# Fitting a nanobody to photoactive yellow protein

How does a binder cover greasy side chains without offending the charges beside them? That is the problem at this site on photoactive yellow protein from Rhodovibrio, where phenylalanines and a proline lie among acidic residues and arginines.

Target sequence: MTAIDFGDPNLATRLDAMPQEQLDALPFGILKLDSAGRIVGYNRIESEIVEIDFARRINHNFFTEIAPCMDNPFFRGRFEEGIQEGGLALDFEFETDMDPRADHIRVRMLTSNTPNQYWVAIKRL

Starting nanobody sequence: QVQLQESGGGLVQAGGSLRLSCAASGTIFSIDIMGWYRQAPGKEREFVAAIGDRGKEYYADSVKGRFTISRDNAKNTVYLQMNSLKPEDTAVYYCAVMARLAGLPYDKYYWGQGTQVTVSS

Numbering is sequential along each chain, with no antibody scheme applied. All structures and binding effects here are computed, and none is measured. Each round mutates the best design so far, called the reference, and is compared with it.

## Round 1: Y106→L

Binder Y106, in CDR3, lies against target D91, E93 and R106 and hydrogen-bonds to E93. The predicted call on Y106→L: far worse. The mutant has no reliably modelled placement, so its contacts cannot be read. Leucine may suit this charged surface less than a flat, partly polar ring does. Tyrosine stays.

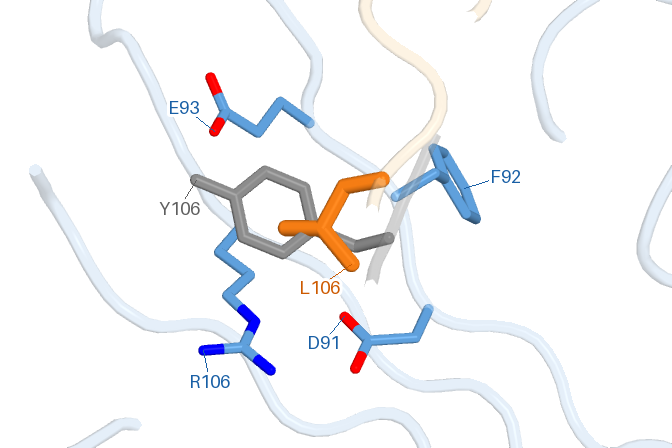
Y106→L beside target D91, F92, E93 and R106, with the old side chain gray, the new one orange and the target's residues blue. Only one of the repeated predictions is pictured each time, with dashes for its possible hydrogen bonds; the text follows the consensus of the predictions, so the two can differ.

## Round 2: M98→N

Binder M98, in CDR3, rests on target F92. Carrying M98→N, the binder is predicted to interact more weakly than the reference. Asparagine hydrogen-bonds to the backbone of target E93, but the F92 contact goes, as does binder Y106's bond to E93. A polar amide is probably poor compensation for nonpolar packing, and methionine is retained.

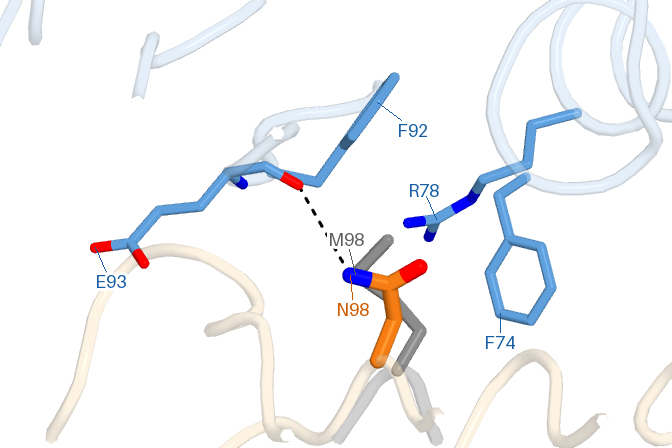
M98→N with target F74, R78, F92 and E93.

## Round 3: A96→I

Binder A96, at the base of CDR3, touches target F74. With A96→I, the binder may well bind more avidly, by prediction. Isoleucine keeps that contact, and binder F47 now reaches F74 too. The larger side chain likely fills space around the ring. This becomes the reference.

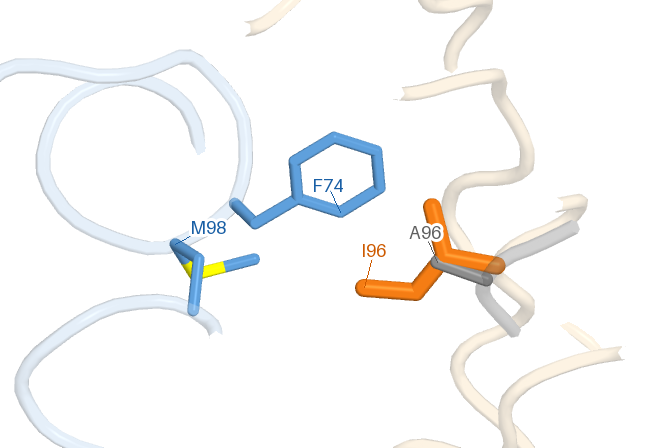
A96→I with target F74 and M98.

## Round 4: K56→R

Binder K56, in CDR2, leans against target E81. The thing to know about K56→R is that it leaves the computed interaction about where it was. Arginine makes the same contact, so either long, positive side chain seems to serve. The reference keeps lysine.

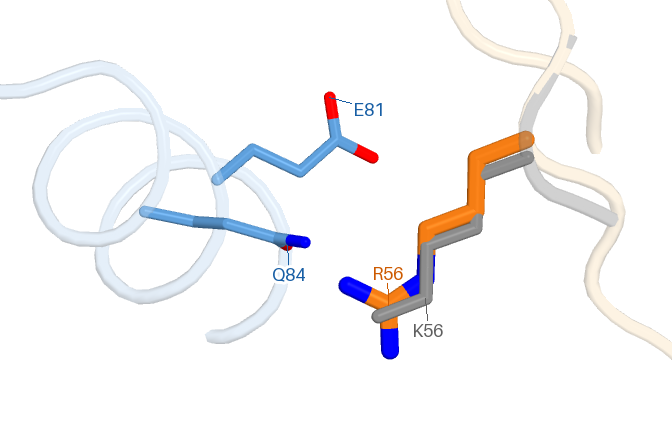
K56→R with target E81 and Q84.

## Round 5: D32→A

Binder D32, in CDR1, forms a salt bridge with target R78. For the D32→A variant, the modelled interface binds about the same. Alanine only grazes R78, while binder Y109 shifts from target F74 toward E95 and M98. The bridge appears dispensable, perhaps because binder D107 also pairs with R78. The reference is unchanged.

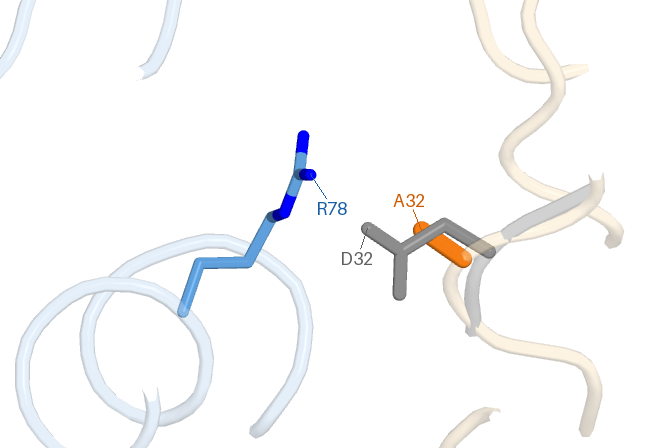
D32→A with target R78.

## Round 6: D32→T and Y106→D

Binder D32 pairs with target R78, and binder Y106 covers target D91, E93 and R106. The predicted call on D32→T with Y106→D: far worse. Threonine scarcely reaches R78, and the new aspartate sits near the like charges of D91 and E93. Since position 32 tolerates alanine, repulsion and the lost ring at 106 are the likelier causes, though neither mutation is tested alone. Both are dropped.

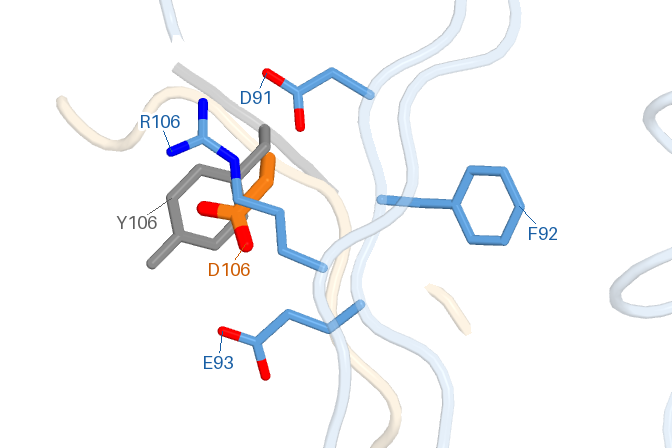
Y106→D with target D91, F92, E93 and R106.

## Round 7: D107→E and Y109→M

In CDR3, binder D107 forms a salt bridge with target R78, touches F92 and makes backbone-to-backbone hydrogen bonds with D91 and E93. Binder Y109 contacts target F74, E93 and F94 and hydrogen-bonds to the F74 backbone. Carrying D107→E and Y109→M, the binder forms a stronger predicted interaction than the reference.

Glutamate preserves the aspartate's contacts, while methionine settles against target F94, E95 and M98. Its flexibility may help, or glutamate's longer reach may; the credit cannot be divided. Both enter the reference.

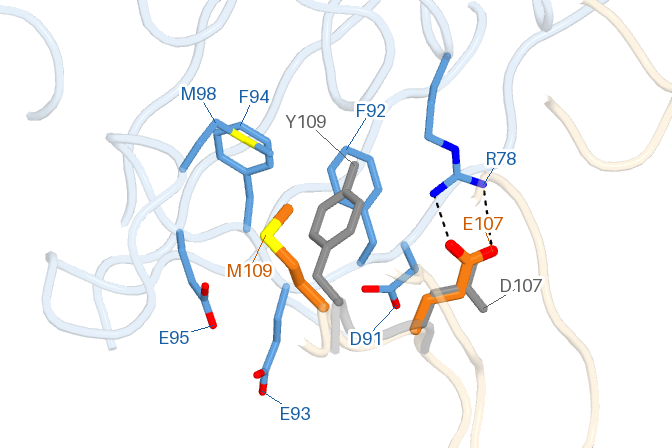
D107→E and Y109→M with target R78, D91, F92, E93, F94, E95 and M98.

## Round 8: L101→P

Binder L101, in CDR3, has no lasting contact with the target. With L101→P, the binder is expected to bind more avidly. Proline has no lasting contact either, although binder I33 gains target R78 and binder F47 regains F74, lost in the previous round. Proline restricts the backbone and may steady the loop, but local contacts do not explain the result. The mutation is carried forward.

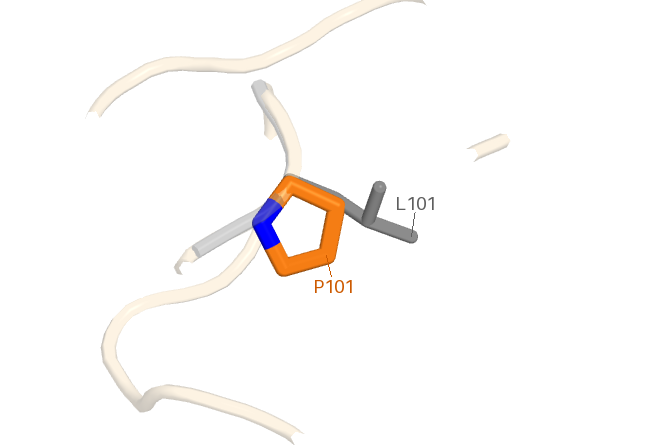
L101→P, with no target residue close enough to be drawn.

## Round 9: E107→V

Binder E107 pairs with target R78, touches F92 and bonds through its backbone to D91 and E93. The thing to know about E107→V is that it weakens the predicted interaction. Valine keeps the backbone bonds and the F92 contact but cannot form the salt bridge, and binder D32 and I33 also lose packing against R78. A new bridge from binder K108 to target E93 apparently does not compensate. Glutamate stays.

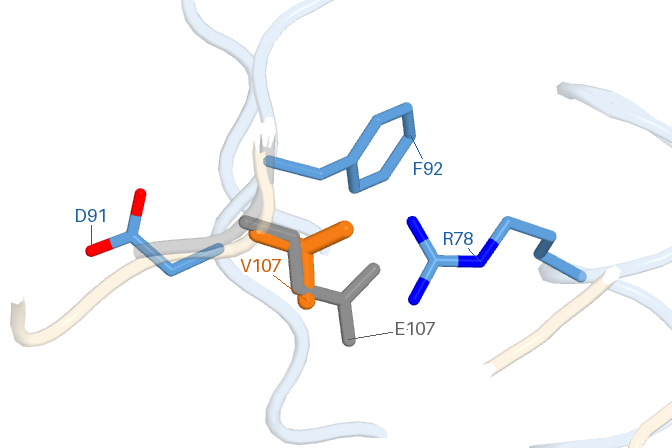
E107→V with target R78, D91 and F92.

## Round 10: I96→A and E107→D

These mutations restore starting residues where binder I96 touches target F74 and binder E107 pairs with target R78. For the I96→A, E107→D variant, the modelled interface binds worse. Both positions keep their partners, but binder F47 loses target F74 and binder M109 loses F94. Round 3 suggests that shrinking position 96 contributes, while the aspartate's share is unknown. Neither reversion is kept.

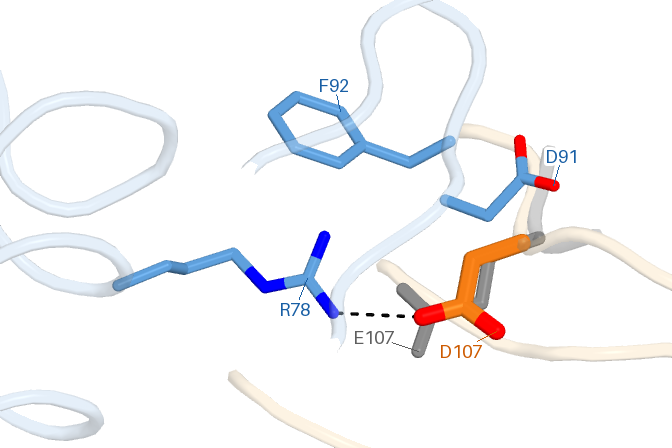
E107→D with target R78, D91 and F92.

## Round 11: I33→V

Binder I33, in CDR1, spans target P73, F74 and R78. The predicted call on I33→V: essentially no difference. Valine gives up P73 but holds F74 and R78, so a somewhat smaller branched side chain seems sufficient. Isoleucine remains in the reference.

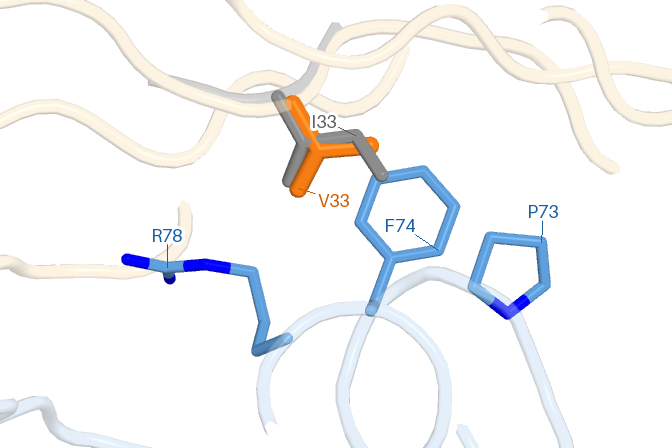
I33→V with target P73, F74 and R78.

## Round 12: G35→A

Binder G35, in CDR1, just brushes target F74. Carrying G35→A, the binder has a far weaker computed interaction than the reference. The added methyl meets F74, but binder F47 and A50 lose that ring, and binder I33 loses target R78. Glycine probably leaves room that F74 needs, so adding a contact can cost a good fit. Glycine stays.

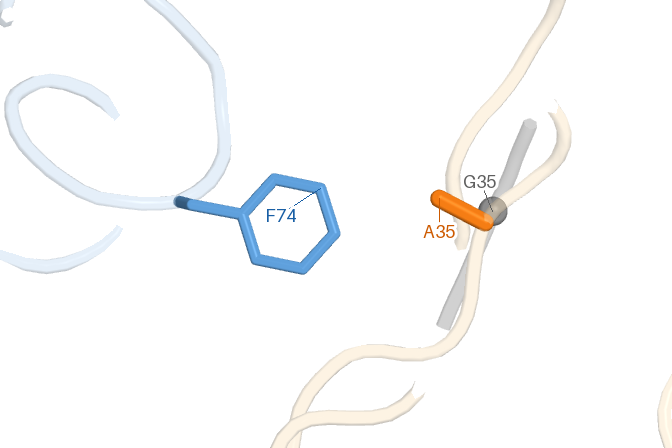
G35→A with target F74.

## Round 13: A50→D

Binder A50, in CDR2, sits against target P73 and F74. With A50→D, the binder is predicted to bind far less avidly. No dependable arrangement of the complex emerges. A carboxylate here would plausibly be crowded and stripped of water, with only nonpolar partners. The mutation is discarded.

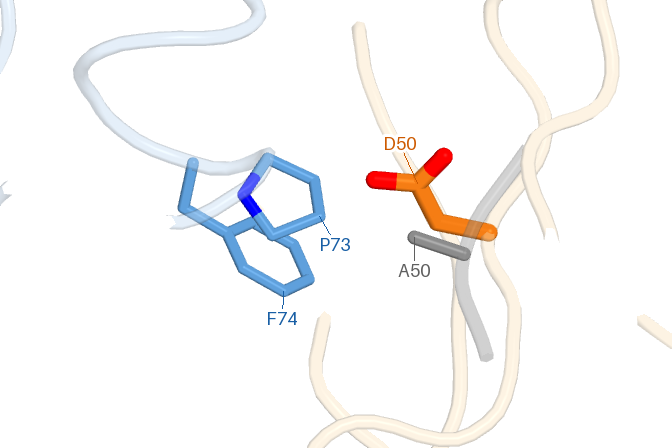
A50→D with target P73 and F74.

## Round 14: M34→V and Y106→H

Binder M34, in CDR1, hardly meets target F74. Binder Y106 still covers target D91, E93 and R106, though it now lacks the hydrogen bond to E93. The thing to know about M34→V with Y106→H is that the predicted interaction stays much the same.

Valine remains marginal, while histidine keeps tyrosine's partners and hydrogen-bonds to E93. Set beside leucine and aspartate, this suggests that position 106 suits a polar aromatic ring. The reference stands.

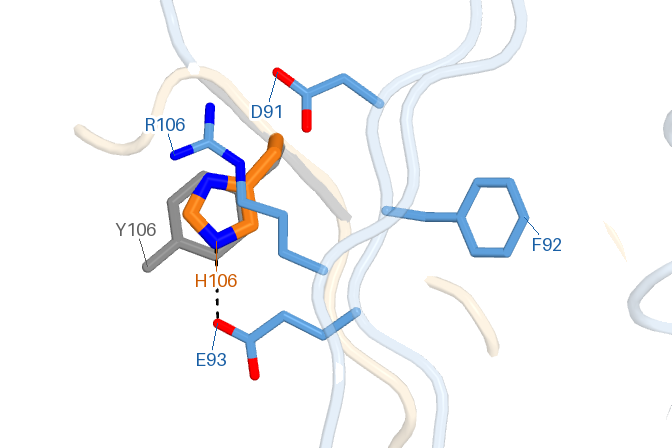
Y106→H with target D91, F92, E93 and R106.

## Round 15: E107→I and K108→R

Binder E107 pairs with target R78, and its neighbor K108 lies along target E93. For the E107→I, K108→R variant, the interface is computed to bind worse. Arginine forms a salt bridge with E93, and isoleucine keeps the backbone bonds but loses the bridge to R78. The resemblance to round 9 points to the missing carboxylate, although arginine's effect is not isolated. Neither is adopted.

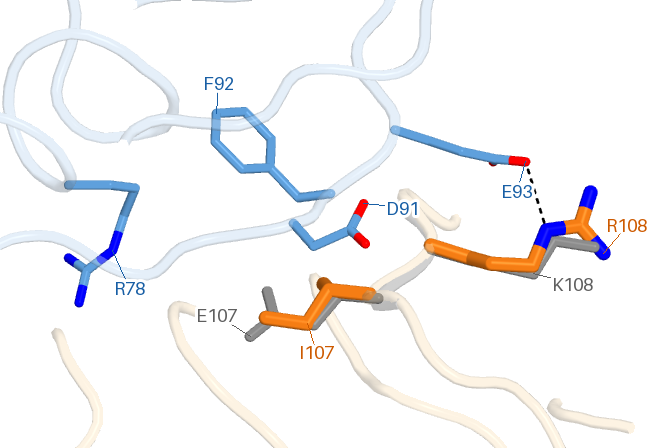
E107→I and K108→R with target R78, D91, F92 and E93.

## Round 16: I33→W and I96→S

Binder I33 and I96 both touch target F74, with I33 also reaching P73 and R78. The predicted call on I33→W with I96→S: far worse. Tryptophan keeps the same partners, serine nearly loses F74, and binder M109 leaves target F94 and E95. Crowding at 33, lost nonpolar bulk at 96, or both could be responsible. The isoleucines stay.

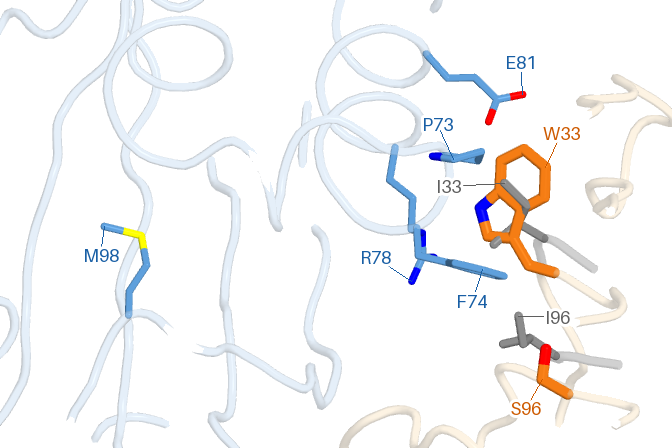
I33→W and I96→S with target P73, F74, R78, E81 and M98.

## What this target wants

The best design is the reference from round 8, carrying A96→I, L101→P, D107→E and Y109→M. It is predicted to bind far better than the start, with a confidently modelled interface.

Final nanobody sequence: QVQLQESGGGLVQAGGSLRLSCAASGTIFSIDIMGWYRQAPGKEREFVAAIGDRGKEYYADSVKGRFTISRDNAKNTVYLQMNSLKPEDTAVYYCIVMARPAGLPYEKMYWGQGTQVTVSS

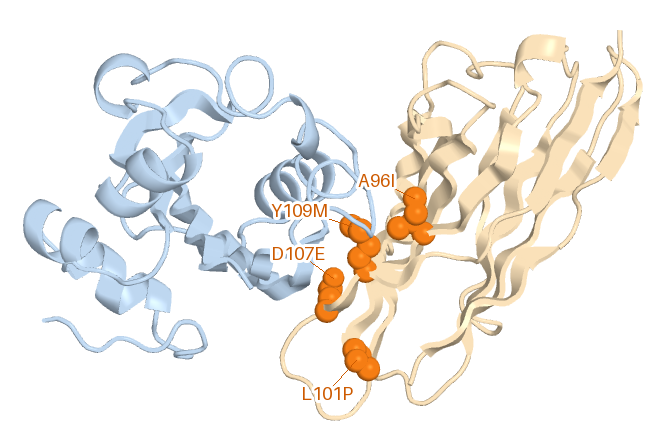
The whole final complex, target pale blue and binder pale orange, with side chains that differ from the start as orange spheres.

Around target P73 and F74, the predictions favor a carefully sized nonpolar pocket: isoleucine at binder position 96, isoleucine or valine at 33, alanine at 50 and glycine at 35, alongside framework Y37 and F47.

Along the target strand from D91 to E95, they favor backbone pairing by CDR3, with an acid at binder 107 to meet target R78, a polar aromatic ring at 106 and methionine at 98. Methionine at 109 is supported only together with glutamate at 107. Proline at 101 appears to help indirectly, while binder 32 tolerates alanine and 56 accepts lysine or arginine.

The predictions argue against even a methyl at binder 35, an acid at 50, asparagine at 98, leucine or probably aspartate at 106, and exchanging the acid at 107 for a hydrophobic side chain.